Researcher: The target is ribonuclease VapC from a Candidatus Bathyarchaeota archaeon: MKVVDASIISAFILKEPDWEELANIVSKATTIDHAMKETLNAIWKAYEKGYISREDAETKGKALIRLFDSNLEVIDEAQVIQEAFKIALSKNTTIYDSLYIALAKLTSTKLYTLDKKQAQKSQDIVEVELLK

The starting antibody Fv, with heavy (HC) and light (LC) chains each numbered sequentially, is: VH: EVQLQQSGAELVRPGASVKLSCTASGFNITGYRMHWVKQRPEQGLEWIGRINAYVDTTRYAPKFQDKATITADTSSNTAYLQLSSLTSEDTAVYYCTRDASGSRHYLGYWGQGTTLTVSS VL: DIQMTQTTSSLSASLGDRVTISCRASQDIHKFVNWYQQKPDGTVKLLIYYTSRLESGVPSRFSGSGSGTDYSLTISNLEQEDIATYFCQQYLRNLMTFGGGTKLEIK

Predicted starting complex, target first:
Amino acid sequence: MKVVDASIISAFILKEPDWEELANIVSKATTIDHAMKETLNAIWKAYEKGYISREDAETKGKALIRLFDSNLEVIDEAQVIQEAFKIALSKNTTIYDSLYIALAKLTSTKLYTLDKKQAQKSQDIVEVELLK
Amino acid sequence: EVQLQQSGAELVRPGASVKLSCTASGFNITGYRMHWVKQRPEQGLEWIGRINAYVDTTRYAPKFQDKATITADTSSNTAYLQLSSLTSEDTAVYYCTRDASGSRHYLGYWGQGTTLTVSS
Amino acid sequence: DIQMTQTTSSLSASLGDRVTISCRASQDIHKFVNWYQQKPDGTVKLLIYYTSRLESGVPSRFSGSGSGTDYSLTISNLEQEDIATYFCQQYLRNLMTFGGGTKLEIK
Repeated sequence: MKVVDASIISAFILKEPDWEELANIVSKATTIDHAMKETLNAIWKAYEKGYISREDAETKGKALIRLFDSNLEVIDEAQVIQEAFKIALSKNTTIYDSLYIALAKLTSTKLYTLDKKQAQKSQDIVEVELLK
Repeated sequence: EVQLQQSGAELVRPGASVKLSCTASGFNITGYRMHWVKQRPEQGLEWIGRINAYVDTTRYAPKFQDKATITADTSSNTAYLQLSSLTSEDTAVYYCTRDASGSRHYLGYWGQGTTLTVSS
Repeated sequence: DIQMTQTTSSLSASLGDRVTISCRASQDIHKFVNWYQQKPDGTVKLLIYYTSRLESGVPSRFSGSGSGTDYSLTISNLEQEDIATYFCQQYLRNLMTFGGGTKLEIK
């Protein structure tokens, strides 16, 4: 079982460099429902900056919903929020980042991320895999 | 008020197929996942699968992967369960359900159930 | 597959009793457990979600607890309307699995 944060999901949906290597990771992973909002915001930013068209943004939004419904095991943030808050206070990190750390900790599961700061903050709490 | 109205009882022969329906009122089925649950006489509940009618995706329990097909018709606000190659093991009550308000992981609304009898 | 086991299939109790119904998972499910009530007429209701949180409209005499692999539903001050079958259900993975049910009868 793998926990993925929004950095992995966003890279996959937006087809960032080497996104094909993420397919096996996202095909059977767990995440927090907040990752939907984070990824939709990343899609919106790509549109706002002119990197993708409105039509492409809408297509990616639907692909994201499909990924969450078919491939990802999605956990309600309310179920990990108390542990996430403890982590955020002790590691001086955001509640949003701490949600994924809390999920990995509570399920004894490895956290996968593309975010170097996320990996650094989480490595003494949970097992972490930083991808390139 | 949220309601799930299921189709009436069915009596079918072994080897046949059947399609059960569940019509929703008080909400749009594109806004929630719709689930199907099986209960054989004097036995427990078995989750069959679900559909997300907004993106037309399905998920099935492994036991039902080759037995059940879940579809939806958004224009009639109706979810369907088709069961193929019927045997006596398919004799059961079948419930349609919807996710609870404010949560995607709880079966908060249940239909009245449809009795299926598979008999020679 | 995560299996949910309710070893007690039938339980008899008196009005006013405190009743505990047990459920065991085949692996740690991290409190991702719901409880449902099925009345004799077939009507099914969600009672409890996430181990211990009451669904809206559920009487406070119902409570849930547990962690790891062991979970329970407790009914305090048992009432006639509590005659039903009670099911636990896990949702840790994208597959829902129910326990076999515990039928509660009033003697």

Modeller: All structures and outcomes here come from computational prediction, and none from an assay.

Researcher: The first step is HC Gly31→Tyr/Thr58→Ala/Tyr106→Arg with LC Arg93→Gly. What happens?

Modeller: Computed binding goes down sharply, and no reliable complex is predicted. In the parent sequence, HC Tyr106 hydrogen-bonds to target Gln79, and LC Arg93 rests against target Met1 and Glu73. The other two positions make no lasting contact. Disturbing those interactions may matter, but the substitutions cannot be separated.

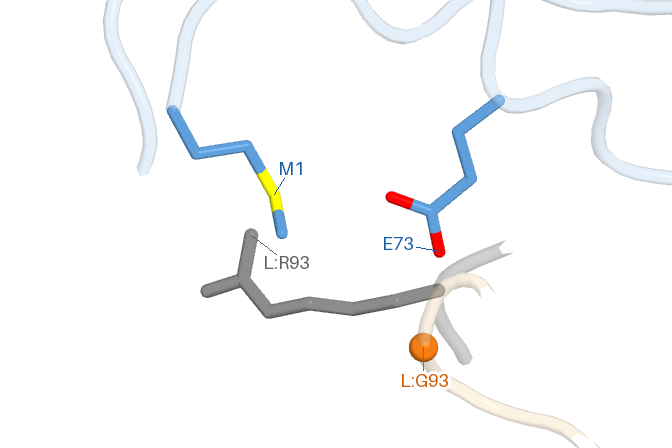
LC Arg93→Gly beside target Met1 and Glu73, with the old side chain gray, the new one orange and the target's residues blue. In every panel, a dashed line is a polar contact in that particular model; some don't hold up in repeat predictions, and the text doesn't count them.

Researcher: What about HC Val55→Ile/Thr57→Asn/Gly102→Phe with LC Leu92→Gln?

Modeller: Computed binding goes up, and this becomes the parent sequence. HC Phe102 lies against target Met36, Ile65 and Phe68, a hydrophobic patch that glycine left unused. HC Ile55 extends valine's packing on target Ile65 to Arg66 and Asp69. HC Asn57 gives up packing on target Arg66 but hydrogen-bonds to Ser70 as well as Asp69. LC Gln92, like leucine, only grazes target Glu73.

Elsewhere, HC Ser103 gains a hydrogen bond to target Asp33 and HC Arg104 a salt bridge to Asp76, while hydrogen bonds to target Gln79 disappear. Burying the phenylalanine plausibly helps, though its share is not isolated.

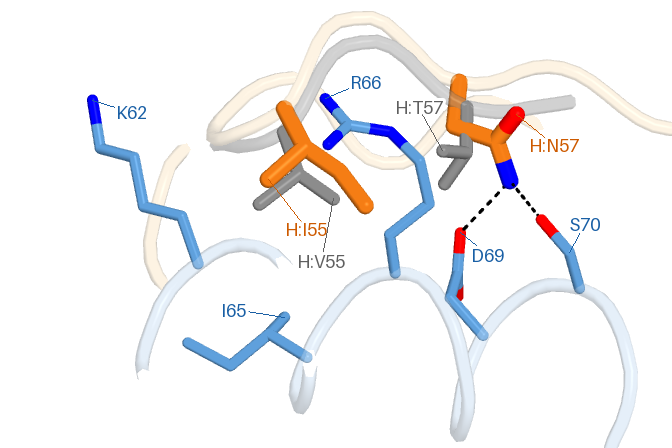
HC Val55→Ile/Thr57→Asn with target Lys62, Ile65, Arg66, Asp69 and Ser70.

Researcher: Next is HC Arg50→Lys/Tyr54→Phe/Asn57→Arg with LC Tyr50→Leu.

Modeller: That sends computed binding far down, leaving the pose uncertain. In the parent sequence, HC Arg50 and Asn57 both bond to target Asp69, HC Tyr54 leans on target Lys62 and Ile65, and LC Tyr50 covers target Asp76 and Gln79. A long arginine at HC 57 may fit poorly near target Arg66, which shares its charge.

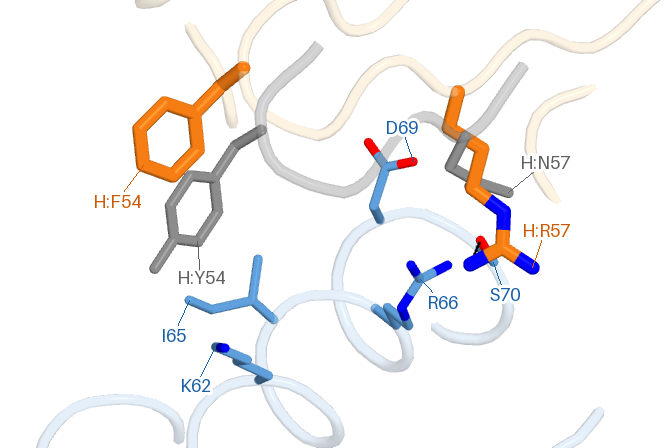
HC Asn57→Arg/Tyr54→Phe with target Lys62, Ile65, Arg66, Asp69 and Ser70.

Researcher: And HC Arg33→Val/Tyr54→Ala/Ser103→Glu/Arg104→Gln?

Modeller: Computed binding drops steeply, with no dependable pose. The arginines that paired with target Asp69 and Asp76 are gone, as is the ring against target Lys62 and Ile65. Glutamate also puts a negative charge where serine bonded to target Asp33. Together these probably suit the acidic surface badly.

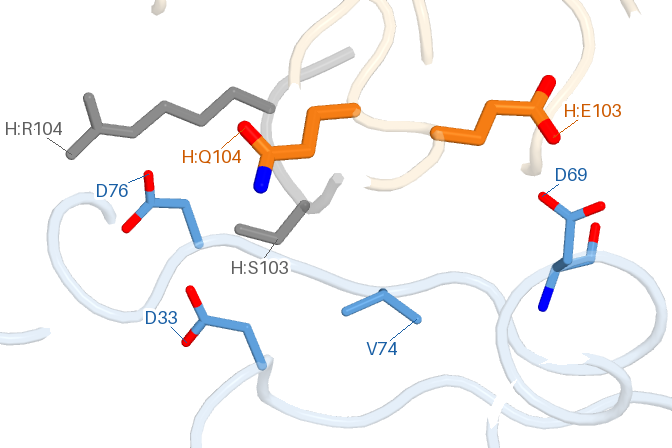
HC Ser103→Glu/Arg104→Gln, overlaid on the parent pose, with target Asp33, Asp69, Val74 and Asp76.

Researcher: How does HC Arg33→Ser/Phe102→Tyr/Arg104→Ser with LC Val33→Leu fare?

Modeller: Computed binding goes down a long way, and the antibody has no settled placement. Serines cannot replace the salt bridges to target Asp69 and Asp76, and tyrosine may push a hydroxyl into the hydrophobic patch. LC Val33 had no stable target contact to lose.

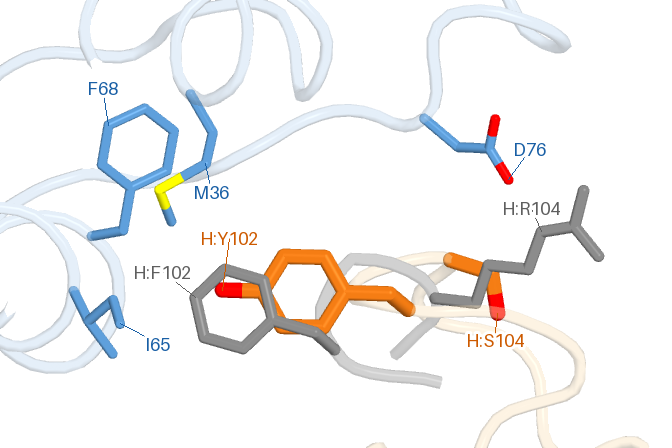
HC Phe102→Tyr/Arg104→Ser with target Met36, Ile65, Phe68 and Asp76.

Researcher: Take HC Tyr54→Arg/Ile55→Met/Phe102→Leu with LC Phe32→Glu.

Modeller: The fall in computed binding is large, and the new contacts cannot be trusted. All these positions packed against the target, LC Phe32 on Ile75 and Gln79. Charged replacements for rings may cover nonpolar surface poorly, and HC Arg54 could be repelled by target Lys62.

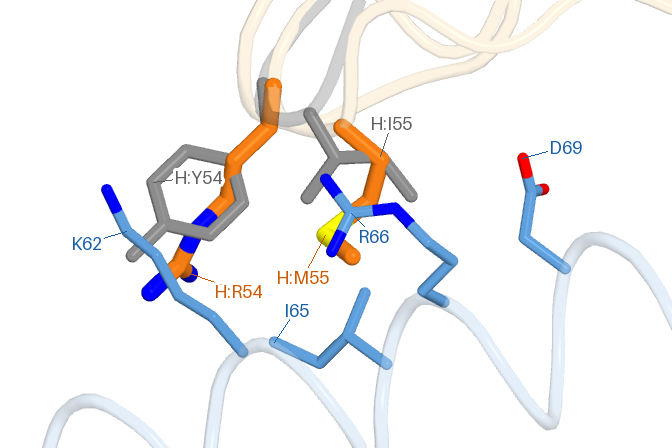
HC Ile55→Met/Tyr54→Arg, overlaid on the parent pose, with target Lys62, Ile65, Arg66 and Asp69.

Researcher: What about HC Tyr54→Asp/Ile55→Trp/Phe102→Leu with LC Phe32→His?

Modeller: Again computed binding goes down heavily, without a credible complex. Reversing the charge at HC 54 brings no rescue, and tryptophan may crowd the target helix where isoleucine fitted. Both steps include HC Phe102→Leu, so losing that ring is a possible common cause.

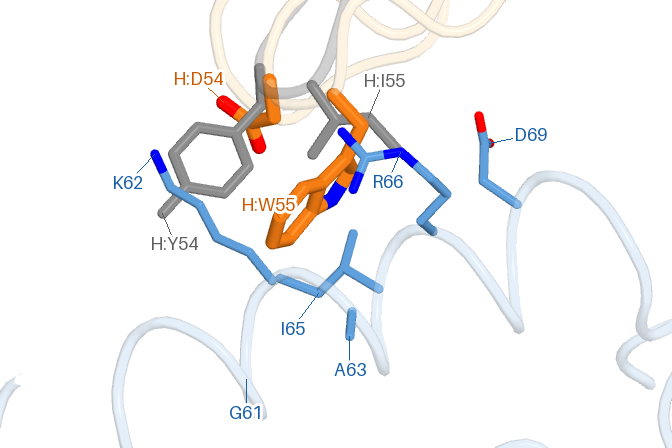
HC Ile55→Trp/Tyr54→Asp, overlaid on the parent pose, with target Lys62, Ile65, Arg66 and Asp69.

Researcher: Then HC Ile55→Asn/Asn57→Ser/Arg104→His with LC Tyr91→Ile?

Modeller: Computed binding is much lower, and the docking is unresolved. Asparagine is a polar substitute for the isoleucine against target Ile65, and serine may not reach target Asp69 and Ser70. Histidine, mostly neutral, is unlikely to keep the salt bridge to target Asp76. LC Tyr91 only brushed target Glu73.

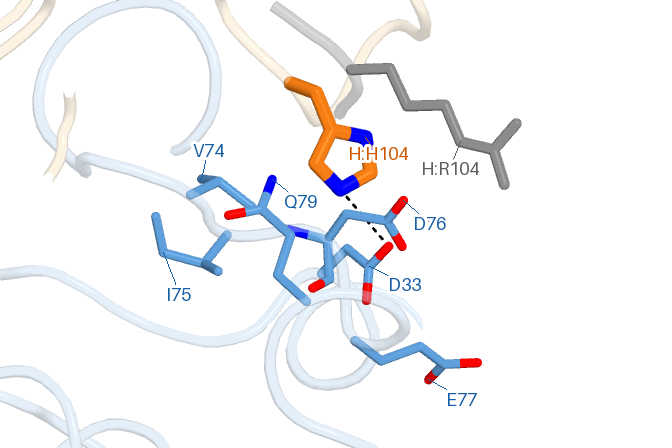
HC Arg104→His with target Asp33, Val74, Ile75, Asp76 and Gln79.

Researcher: Consider HC Ile55→Gln/Ser103→Ile with LC Lys31→Ser/Gln92→Arg.

Modeller: Down goes computed binding, by a wide margin, and no clear pose emerges. HC 55 again turns polar beside target Ile65, and HC 103 loses the hydroxyl suited to bonding with target Asp33. The LC residues had only marginal contacts, which does not rule them out as causes.

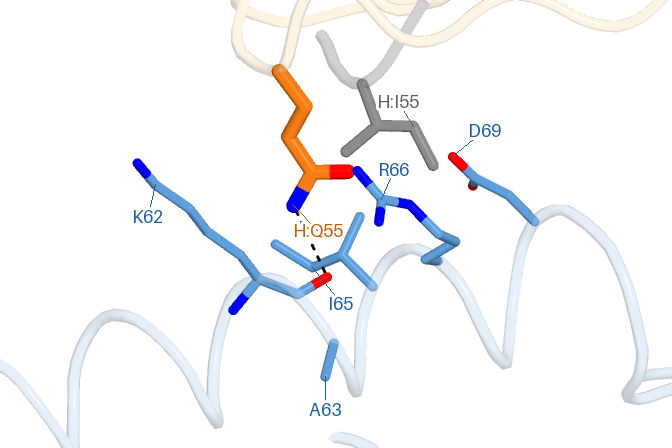
HC Ile55→Gln with target Lys62, Ile65, Arg66 and Asp69.

Researcher: What does HC Arg50→Tyr do alone?

Modeller: Computed binding holds about level, and the parent sequence stays. Arginine formed a salt bridge with target Asp69 and a hydrogen bond to its backbone. Tyrosine packs on that aspartate and hydrogen-bonds to both side chain and backbone, while HC Arg33 gains a backbone bond there too. LC contacts with target Gln79 and Ser70 slip away. Charge at HC 50 therefore seems dispensable when other interactions hold the aspartate.

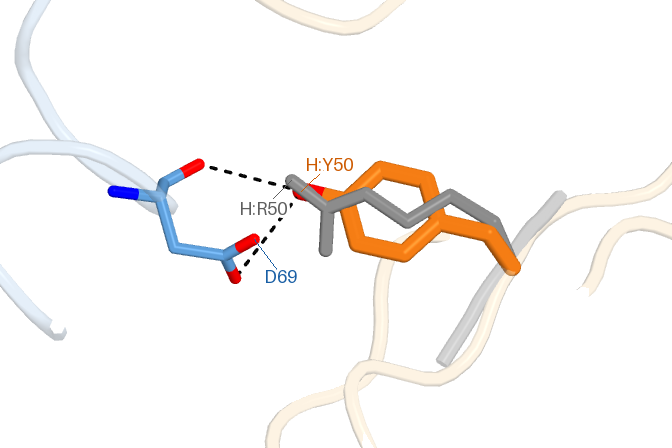
HC Arg50→Tyr with target Asp69.

Researcher: And LC Gln92→Gly alone?

Modeller: It takes computed binding down sharply, with no trustworthy pose. Glutamine hardly reached target Glu73, so the contacts do not explain this. Since both leucine and glutamine are accommodated here, glycine may leave the loop too flexible.

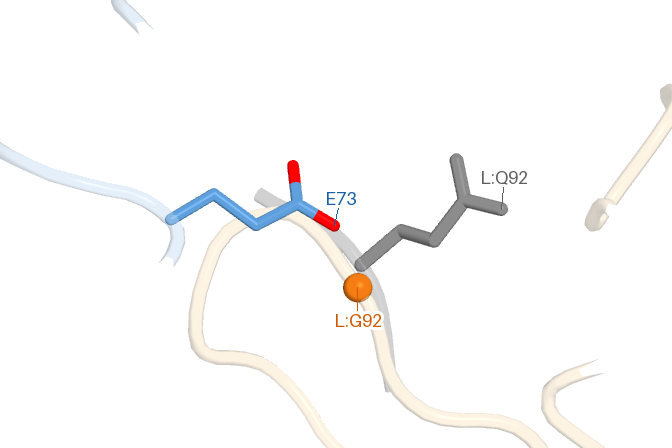
LC Gln92→Gly with target Glu73.

Researcher: Next comes HC Asp99→Gln/Gly108→Asp with LC Val33→Leu/Arg93→Asn.

Modeller: Computed binding goes up, making this the parent sequence. LC Arg93 had only a glancing contact with target Glu73, whereas Asn93 hydrogen-bonds to it through its own backbone. The other substituted positions make no persistent target contact before or after. HC Phe102 adds packing on target Asp33 and Val74, and LC Tyr50 gains a hydrogen bond to target Asp76. The loops may be sitting better, but no single substitution can take the credit.

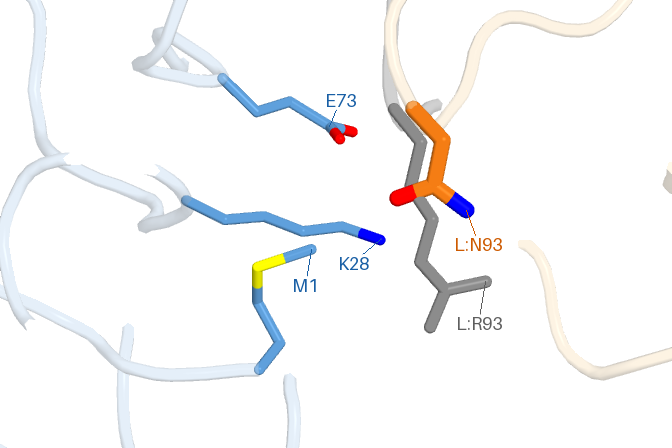
LC Arg93→Asn with target Met1, Lys28 and Glu73.

Researcher: What about HC Ala100→Leu?

Modeller: Up goes computed binding, and the leucine is carried forward. Neither residue makes lasting contact with the target, so the effect is presumably indirect, perhaps through support of the loop bearing HC Phe102. HC Arg33 gains a hydrogen bond to the backbone of target Asp69, and LC Tyr91 regains one to target Gln79. LC Asn94 shifts its bond from the backbone of target Ser70 to that of Leu72, and HC Tyr54 eases off target Ile65.

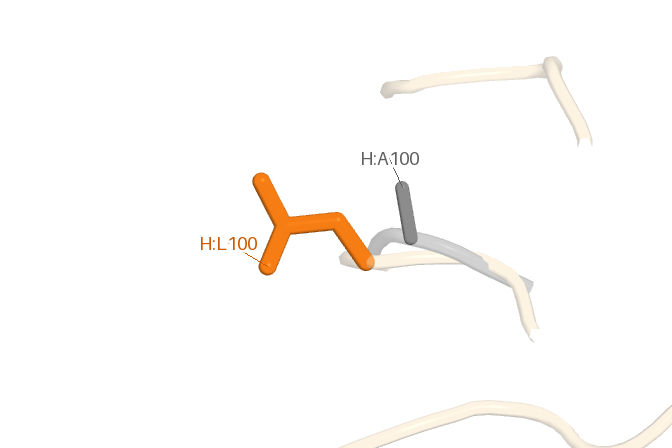
HC Ala100→Leu, with no target residue near enough to draw.

Researcher: How about HC Arg104→Lys with LC Phe32→Ser/Tyr50→Lys/Tyr91→Trp?

Modeller: Computed binding goes down markedly. HC Lys104 keeps the salt bridge to target Asp76, so the LC substitutions are likelier causes. LC Ser32 loses the packing on target Ile75, and LC Trp91 loses the hydrogen bond to target Gln79. LC Lys50 bonds to Gln79 but gives up tyrosine's packing and its bond to target Asp76. The HC also loosens around target Asp69, despite added packing on Lys62, Ile65 and Arg66.

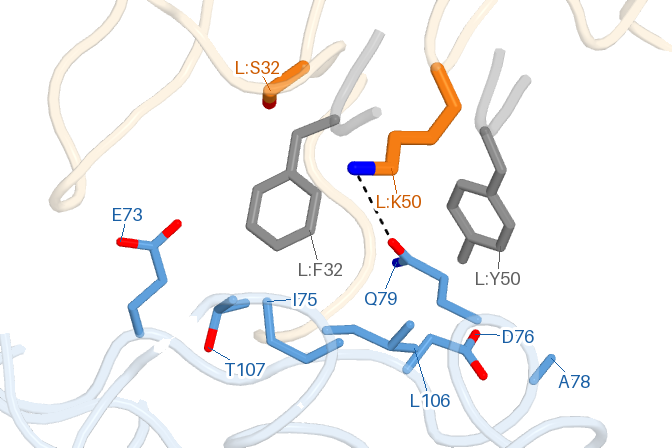
LC Tyr50→Lys/Phe32→Ser with target Ile75, Asp76, Ala78 and Gln79.

Researcher: And HC Arg50→Ser/Tyr54→Leu/Arg59→Thr/Phe102→Ser?

Modeller: There is a large drop in computed binding, and the complex is poorly defined. The shorter side chains probably cannot reach target Asp69 and Ser70 as the arginines did, nor cover target Met36, Phe68 and Val74 as phenylalanine did. HC Tyr54 had little contact left to lose.

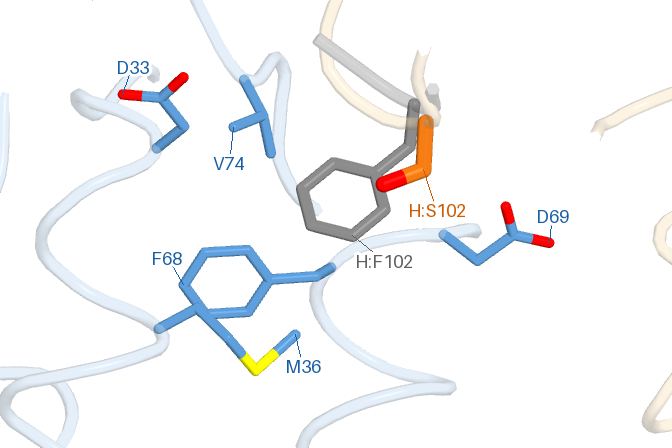
HC Phe102→Ser, overlaid on the parent pose, with target Asp33, Met36, Phe68, Asp69 and Val74.

Researcher: Which design comes out best overall?

Modeller: The one carrying HC Val55→Ile/Thr57→Asn/Asp99→Gln/Ala100→Leu/Gly102→Phe/Gly108→Asp and LC Val33→Leu/Leu92→Gln/Arg93→Asn. Its computed binding is far above the start, and its interface is confidently predicted.

Its sequence is: VH: EVQLQQSGAELVRPGASVKLSCTASGFNITGYRMHWVKQRPEQGLEWIGRINAYIDNTRYAPKFQDKATITADTSSNTAYLQLSSLTSEDTAVYYCTRQLSFSRHYLDYWGQGTTLTVSS VL: DIQMTQTTSSLSASLGDRVTISCRASQDIHKFLNWYQQKPDGTVKLLIYYTSRLESGVPSRFSGSGSGTDYSLTISNLEQEDIATYFCQQYQNNLMTFGGGTKLEIK

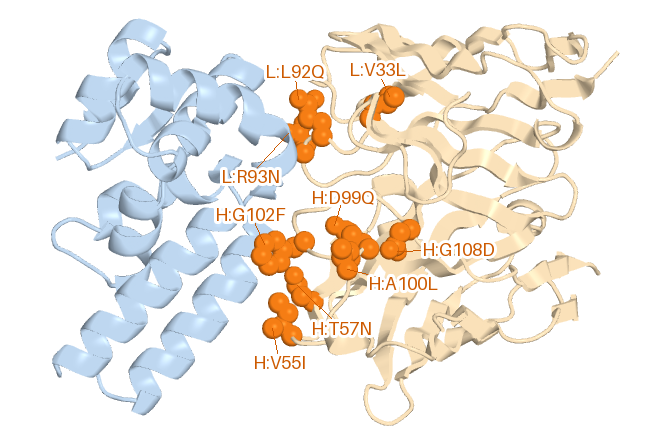
The final complex, with the target pale blue, the binder pale orange and side chains that differ from the start as orange spheres.

Researcher: So what does this target want from a binder?

Modeller: The predictions favor surrounding target Asp69 with positive charges and hydrogen-bond donors: HC Arg33, Asn52, Asn57 and either arginine or tyrosine at HC 50. They favor HC Phe102 over target Met36, Phe68 and Val74, and a branched hydrophobic residue at HC 55 against target Ile65. Small, polar HC Ser103 suits target Asp33, and a positive charge at HC 104 suits Asp76.

On the LC, they favor Phe32 against target Ile75, with Tyr50 and Tyr91 bonding to target Asp76 and Gln79. Away from the contacts, leucine is preferred to alanine at HC 100.

They disfavor glycine at LC 92. Less certainly, because those substitutions came in groups, they argue against removing the charges facing the target's aspartates, placing an acid beside target Asp33, or swapping the packing residues for small or polar ones.